User: The target is a YtkA-like domain-containing protein from Pseudomonadota.

Target sequence: MMKPCNRVFAALALLALAAPGWTQAVVEDAPMLRLECGGIGLEESERMRAEIDMHALTVFFSTTAGGWVTDVETRVDEPLSGQRVEASCGPIGQADVPAPGRYRISASYAGARQEHWVDLVPQGGARLSLRWQE

Starting binder: MYRLRLGGRLYEFEDIDEFFQFLWHYFYDLARERGLSREQAIEVATRIARKHRAEWRPGRDLSEVYEEAYRSYEELVRELQ

Backbone model:
């Protein structure tokens, strides 16, 4: 009544214990803090606006007179985790976040710096309008 | 609600600033198609949107504003080329 099946079951148990590939796949699939900038041309602007609810945050960059601006040095970070991304943005920037949390948006246009704290969730569709004195 | 029919498409804007923001993108693209540099196209779009926003008054037809903006575009392109 001795079967080779016990050796097979022991081998399957060892395979279950060796699931480091699962850990690596989860790490590789983990979302990261991301910043996409653009929206200068009409088609790209329309696409980014249509996708607001697919992202954590969409930022619009303008002057107080209502004109769009470009070349905005933009940073999104979460200080507790040390995650950060930077890009030159405008008229539109879109950020994705890996987890719900409080994030800092830093933006500089023509030497004038702004800093804003926002509560974001993945795909939460938050909007922020940043304006500079013209 | 503001409306503009352009190129067989109907555009709708909730407020007039959305219309001038649309014009900014529109003339940026037009300038780039004409061969102007990115920096030149930004300048063109910005000057047009600012000028015509400043001249805006309630009751004006958006099609008339677009035609005026297009003439401004043609003048600016000639100056830059």
């Amino acid at each position: 009544m001795m079967k080779p099946c016990n050796r097979v079951f022991a081998a399957l148990a060892l395979l279950a214990l060796a699931a480091p590939g699962w850990t690596q796949a989860v790490v590789e699939d983990a979302p990261m803090l991301r910043l996409e900038c653009g929206g200068i041309g009409l088609e790209e602007s329309e696409r980014m606006r249509a996708e607001i609810d697919m992202h954590a945050l969409t930022v619009f960059f303008s002057t107080t007179a209502g004109g769009w601006v470009t070349d905005v040095e933009t940073r999104v970070d979460e200080p507790l985790s040390g995650q950060r991304v930077e890009a030159s943005c405008g008229p539109i920037g879109q950020a994705d976040v890996p987890a719900p949390g409080r994030y800092r948006i830093s933006a500089s246009y023509a030497g004038a710096r702004q800093e804003h704290w926002v509560d974001l969730v993945p795909q939460g569709g938050a909007r922020l309008s940043l304006r500079w004195q013209e | 609600m503001y409306r503009l029919r352009l190129g067989g498409r109907l555009y709708e804007f909730e407020d007039i600033d959305e219309f001038f923001q649309f014009l900014w993108h529109y003339f940026y693209d037009l300038a780039r198609e004409r061969g102007l540099s990115r920096e030149q196209a930004i300048e063109v779009a910005t000057r047009i949107a600012r000028k015509h926003r400043a001249e805006w008054r309630p009751g004006r037809d958006l099609s008339e504003v677009y035609e005026e903006a297009y003439r401004s575009y043609e003048e600016l392109v000639r100056e830059l080329q």

Expert: All structures and binding outcomes here are computed predictions, not measurements.

User: What does Gln21Leu/Arg50Val do to the binder?

Expert: Gln21 rests on target Trp68, and Arg50 forms a salt bridge with target Glu134. The design is predicted to bind much more weakly, with no reliable placement on the target. Losing the charge pair may contribute. The starting binder remains the parent, the design that further substitutions build on.

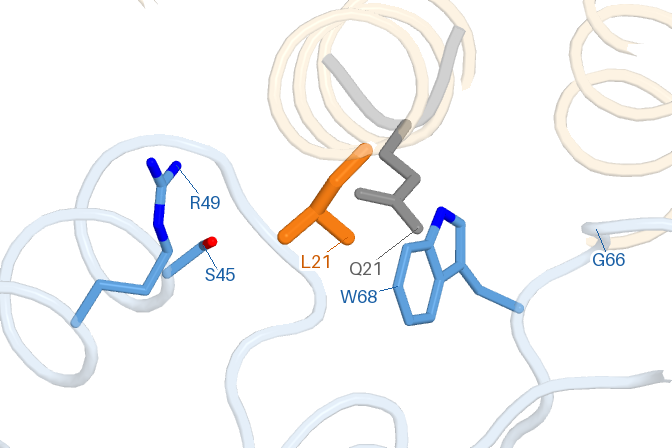
Gln21Leu near target Arg49 and Trp68, with the old side chain gray, the new one orange and target residues blue. Throughout, dashed lines are the polar contacts of just the one model drawn; the text goes by what most predictions agree on, which may be fewer bonds.

User: And Tyr11His/Phe22Asn/Arg50Tyr?

Expert: Tyr11 grazes target Leu42 and Glu46, Phe22 packs against Leu42, and Arg50 pairs with target Glu134. Predicted binding is much worse, and the pose is uncertain. Small, polar asparagine probably covers leucine poorly.

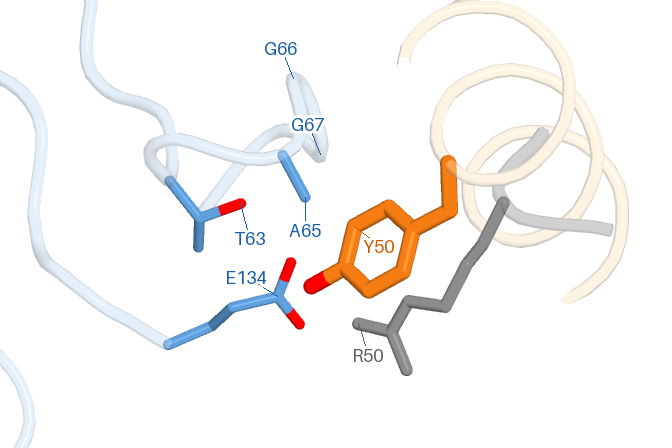
Arg50Tyr beside target Ala65, Gly66 and Glu134.

User: What about Phe22Tyr/Arg38Tyr/Ile42Gly?

Expert: The original residues meet target Leu42, Asp71 and Thr70, respectively. This design is predicted to bind worse, without a dependable pose. Tyrosine cannot replace the salt bridge to Asp71, and glycine may loosen the binder's second helix.

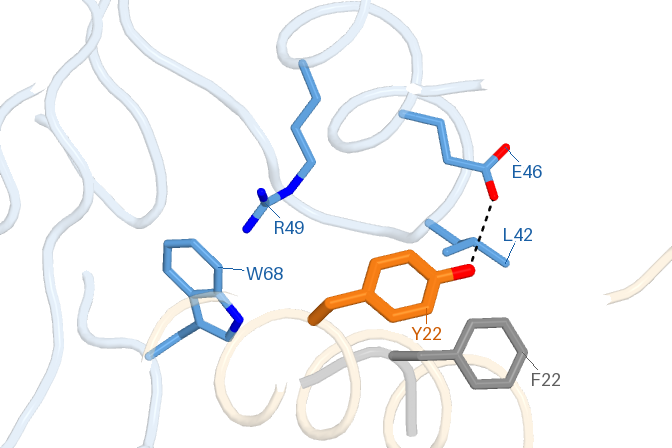
Phe22Tyr near target Leu42 and Glu46.

User: How does Asp29Asn/Arg38Asn fare?

Expert: Asp29 touches target Gly41 and hydrogen-bonds to the target backbone at Leu42, while Arg38 pairs with target Asp71. Much weaker binding is predicted. No clear pose emerges, but either lost charge could matter.

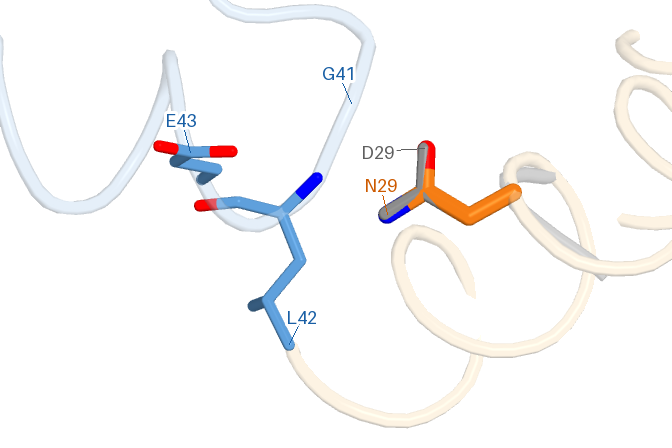
Asp29Asn overlaid on the parent's pose, by target Gly41 and Leu42.

User: What happens with Tyr11Ala/Tyr28Phe?

Expert: Tyr11 only brushes the target, whereas Tyr28 lies against target Ile40 and Gly41. The design is predicted to bind much worse. Without a trustworthy pose, contacts cannot explain why.

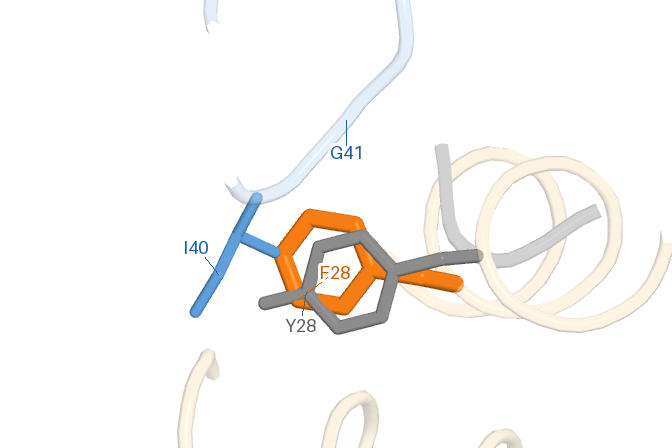
Tyr28Phe beside target Ile40 and Gly41.

User: And Tyr11Trp/Asp29His?

Expert: Tyr11 sits at the interface's edge, and Asp29 bonds to the backbone of target Leu42. Modelled binding is far weaker, with no settled placement. Histidine may be a poorer partner for that backbone than a carboxylate.

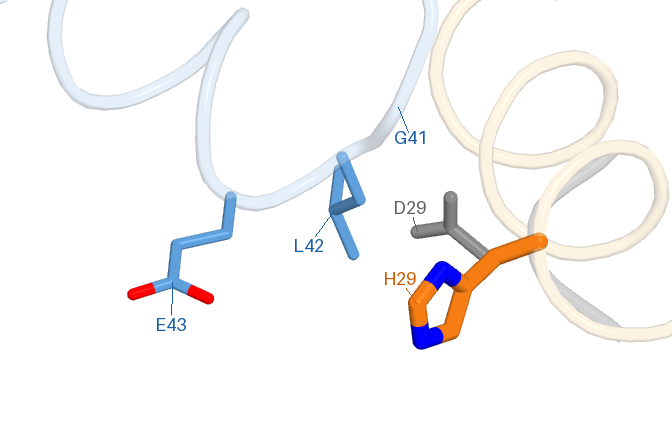
Asp29His overlaid on the parent's pose, near target Leu42 and Glu43.

User: What about Tyr28Ser/Asp29Asn?

Expert: These first-helix neighbours together cover target Ile40 through Leu42. The design is predicted to bind much more weakly. Its pose is unresolved, though removing both ring and charge plausibly loosens the hold on that stretch.

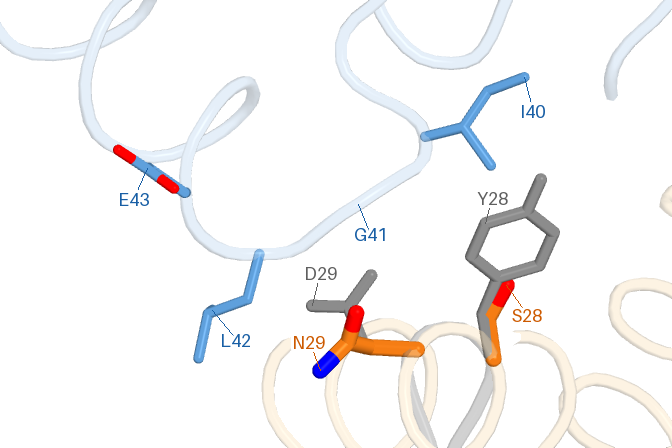
Tyr28Ser/Asp29Asn overlaid on the parent's pose, along target Ile40, Gly41 and Leu42.

User: And Gln21Met/Tyr28Phe?

Expert: Gln21 contacts target Trp68, and Tyr28 contacts target Ile40 and Gly41. The prediction is much worse binding, with no reliable pose. Both substitutions roughly preserve size, so the lost polar groups may matter.

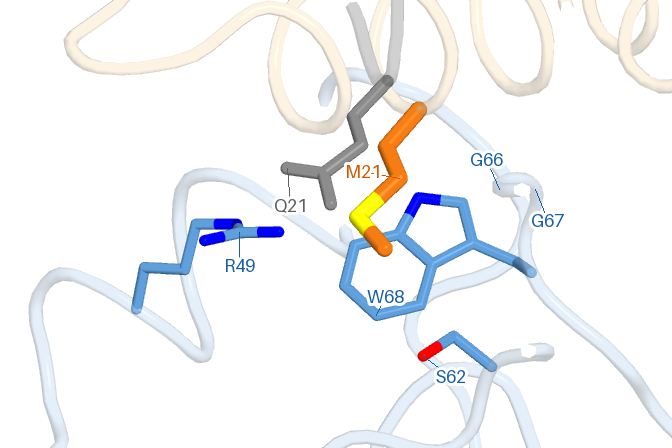
Gln21Met near target Gly66, Gly67 and Trp68.

User: What does Gln21Phe/His25Tyr/Arg50Lys do?

Expert: Gln21 and Arg50 meet target Trp68 and Glu134. His25 is central, hydrogen-bonding to the target's Ser45, Trp68 and backbone at Gly39 and Ile40. This design is predicted to bind far more weakly. Its placement is uncertain, but the larger rings may crowd the site.

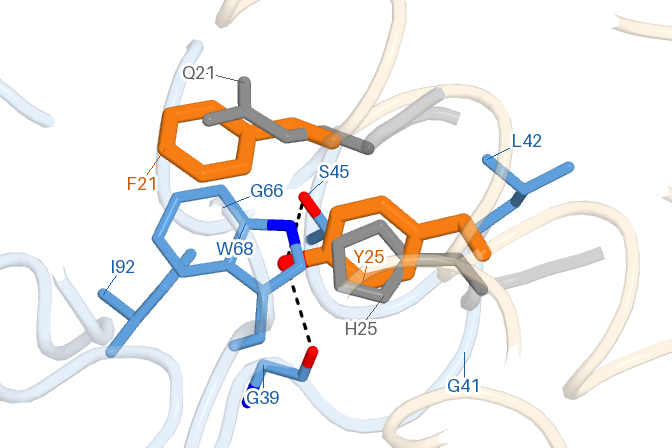
Gln21Phe/His25Tyr among target Gly39, Ser45 and Trp68.

User: How about Phe22Lys/Arg38Phe/Ile42Phe?

Expert: Phe22 and Ile42 lean on target Leu42 and Thr70, and Arg38 pairs with target Asp71. Much worse binding is expected, again without a clear pose. Placing a charge beside leucine and removing a salt bridge are both plausible costs.

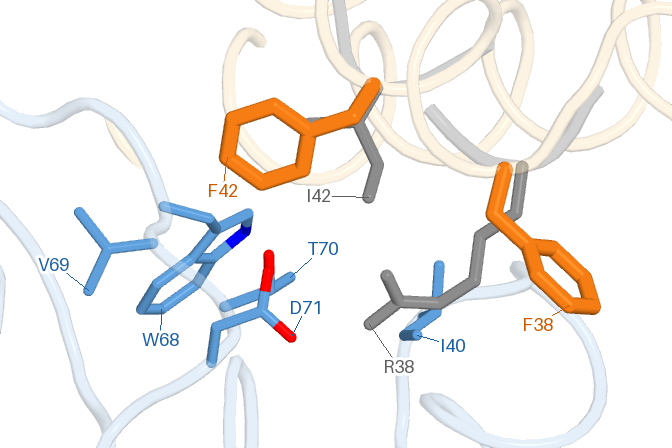
Arg38Phe/Ile42Phe overlaid on the parent's pose, near target Thr70 and Asp71.

User: And Phe22Tyr/Asp29Glu?

Expert: Phe22 touches target Leu42, while Asp29 bonds to that residue's backbone and touches target Gly41. The design is predicted to bind much more tightly and becomes the parent.

Tyr22 keeps the packing, and Glu29 keeps only the hydrogen bond. Elsewhere, binder Asp17 and Gln21 reach target Gly66, and binder Ile42 meets target Ile40. Binder Arg9 loses its salt bridge to target Glu46, and His25 loses some contacts. The gain may reflect this resettling, but neither substitution can be credited alone.

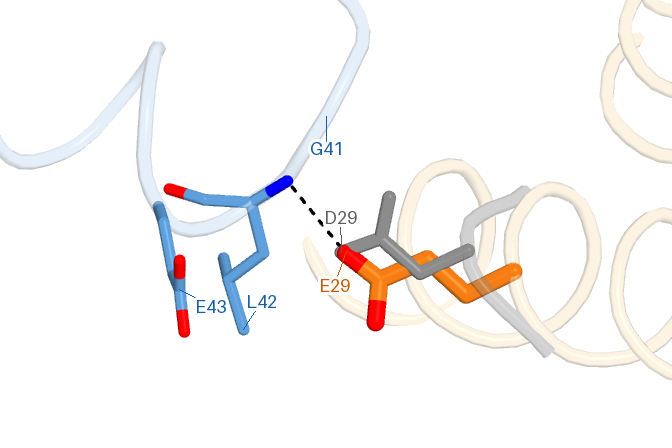
Asp29Glu beside target Gly41, Leu42 and Glu43.

User: What does His25Ser/Glu29Asp do to this parent?

Expert: His25 packs against target Ile40, Leu42 and Trp68, hydrogen-bonding to Trp68 and the Ile40 backbone. Glu29 bonds to the target's Leu42 backbone. Predicted binding is tighter, so both substitutions carry forward with Tyr22.

Ser25 keeps the Trp68 bond and nestles against target Gly41 and Leu42. The restored Asp29 keeps the backbone bond and regains Gly41. The binder shifts, and its Asp17 pairs with target Arg131. The smaller side chains may let the helix seat better.

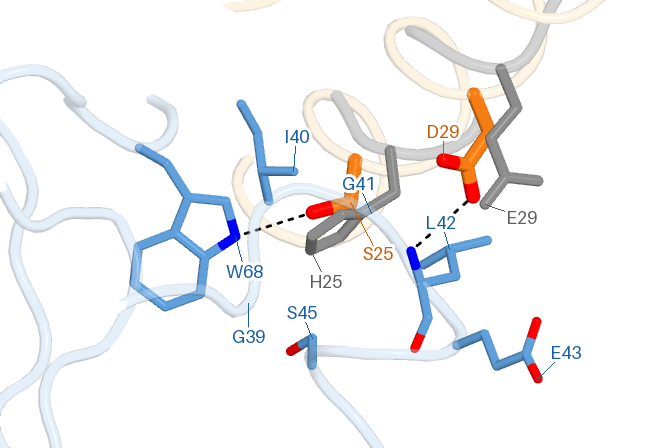
His25Ser/Glu29Asp near target Gly41, Leu42 and Trp68.

User: What about Tyr26Phe/Tyr28Phe/Arg50His?

Expert: The tyrosines rest on target Leu42 and Ile40, and Arg50 pairs with target Glu134. This design is predicted to bind worse. Both phenylalanines keep the packing, while His50 touches target Ala65 and Glu134 and hydrogen-bonds to target Thr63 and the Gly66 backbone. These contacts may not repay the lost salt bridge and hydroxyls.

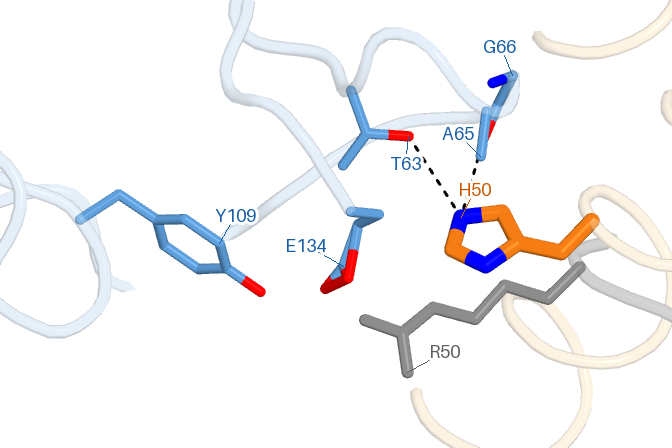
Arg50His among target Thr63, Ala65, Gly66 and Glu134.

User: And Asp17Glu/Tyr28Val?

Expert: Asp17 pairs with target Arg131, and Tyr28 covers target Ile40. Much weaker binding is predicted. Glu17 only skims target Gly66 and Arg131, and Val28 touches target Gly41 instead of Ile40. Binder Arg38 also loses target Asp71. Two broken salt bridges and reduced cover of Ile40 are likely contributors.

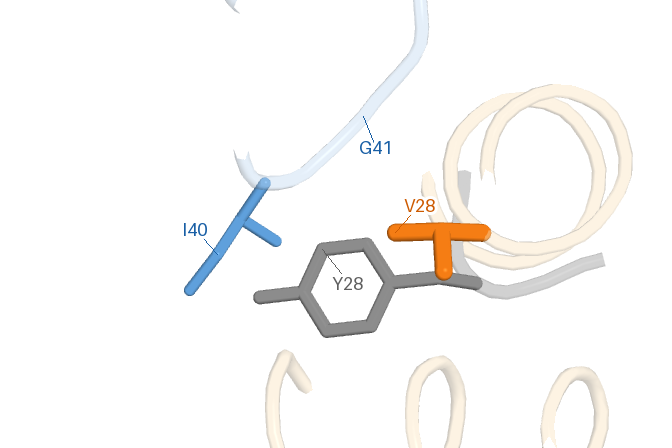
Tyr28Val beside target Ile40 and Gly41.

User: How does Gln21Leu/Arg38Gln fare?

Expert: Gln21 now lies against target Gly67 and Trp68, with a backbone hydrogen bond to the latter. Arg38 pairs with target Asp71. The design is predicted to bind much worse and cannot be placed reliably. Losing either the amide at 21 or the charge at 38 could be responsible.

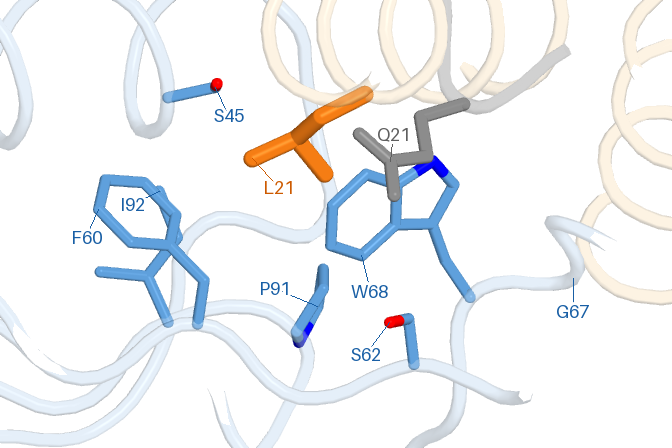
Gln21Leu near target Gly67, Trp68 and Ile92.

User: What happens with Asp17Arg/Phe20Arg?

Expert: Asp17 pairs with target Arg131, while Phe20 scarcely reaches target Gly67. Computed binding is far weaker. Arg20 touches target Gly66, Arg17 presses against the like-charged Arg131, and binder Trp24 loses target Thr70. Repulsion replacing attraction probably contributes.

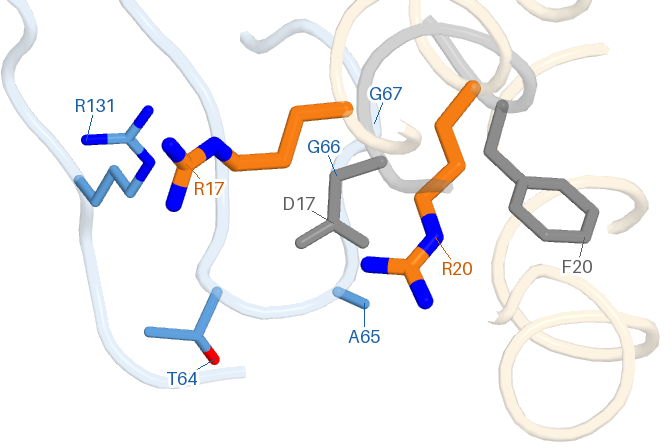
Asp17Arg/Phe20Arg near target Gly66 and Arg131.

User: And Tyr11Arg/Arg50Ile/Arg53Tyr?

Expert: Tyr11, on the second strand, has no consistent contact in this parent. On the second helix, Arg50 pairs with target Glu134, and Arg53 rests on target Ala65 and Gly66. The design is predicted to bind better and becomes the parent.

Arg11 forms a salt bridge with target Glu46, Ile50 covers target Ala65 and Gly67, and Tyr53 keeps its predecessor's contacts. The pose shifts, bringing binder Glu14, Asp17 and Glu18 against target Arg127, Trp68 and Arg49, respectively. New charge pairs and nonpolar cover of the loop may together outweigh the lost Glu134 bridge.

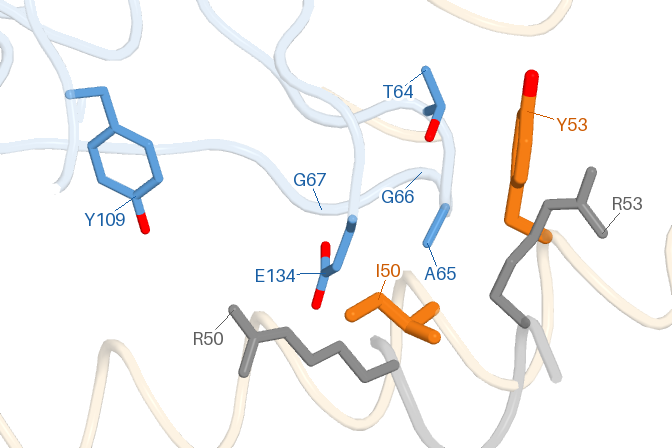
Arg50Ile/Arg53Tyr by target Ala65, Gly66, Gly67 and Glu134.

User: What about Arg11Gln/Tyr28Trp/Asp29Glu?

Expert: Arg11 pairs with target Glu46, Tyr28 touches target Ile40, and Asp29 meets target Gly41 and the Leu42 backbone. This design is predicted to bind much more weakly, so the parent stays. Gln11 reduces the salt bridge to a hydrogen bond, Trp28 spans Ile40 and Gly41, and Glu29 keeps only the backbone bond. Since Glu29 appeared in an earlier improvement, the lost charge or bulkier ring seems likelier to blame, though glutamate may suit this pose less.

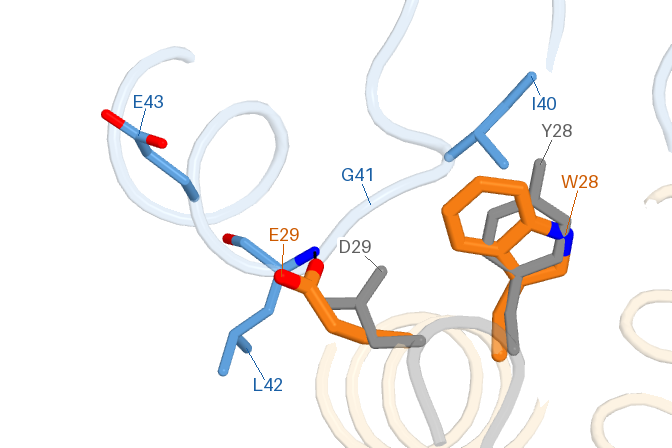
Tyr28Trp/Asp29Glu along target Ile40, Gly41 and Leu42.

User: Which design is best overall?

Expert: The one carrying Tyr11Arg/Phe22Tyr/His25Ser/Arg50Ile/Arg53Tyr. It is predicted to bind much more tightly than the starting binder, with a confidently modelled interface.

Final binder: MYRLRLGGRLREFEDIDEFFQYLWSYFYDLARERGLSREQAIEVATRIAIKHYAEWRPGRDLSEVYEEAYRSYEELVRELQ

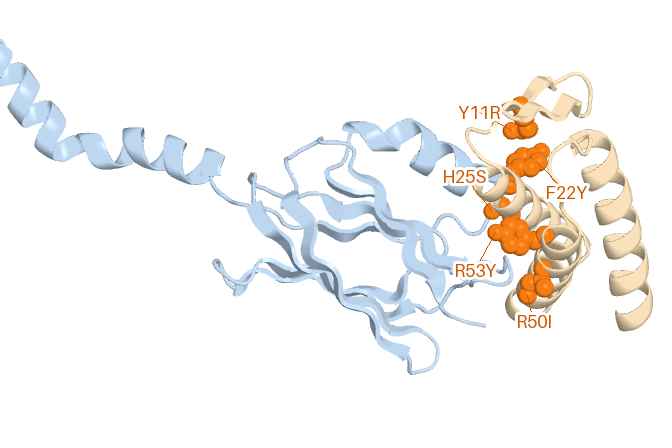
The final complex, with the target pale blue, the binder pale orange and side chains that differ from the start as orange spheres.

User: What does this target want from a binder?

Expert: The predictions favor a helix laid across target Ile40, Gly41, Leu42 and Trp68. Binder Trp24 covers target Ile40, Trp68, Thr70 and Pro91, while tyrosines at 22, 26 and 28 cover Leu42 and Ile40. Small, polar Ser25 and acidic Asp29 bond to the target backbone, and Gln21 touches Trp68 while bonding to target Arg49.

Around this core, they favor complementary charges: binder Arg11, Glu14 and Asp17 opposite target Glu46, Arg127 and Arg131. Binder Ile50 and Tyr53 supply nonpolar surface for the target loop from Ala65 to Gly67.

Because substitutions came in groups, single-position rules are tentative. Still, the predictions favor avoiding a positive or longer side chain at binder position 17, nonpolar replacements at 21, asparagine or lysine at 22, a large ring at 25, replacement of Tyr28, and loss of the carboxylate at 29.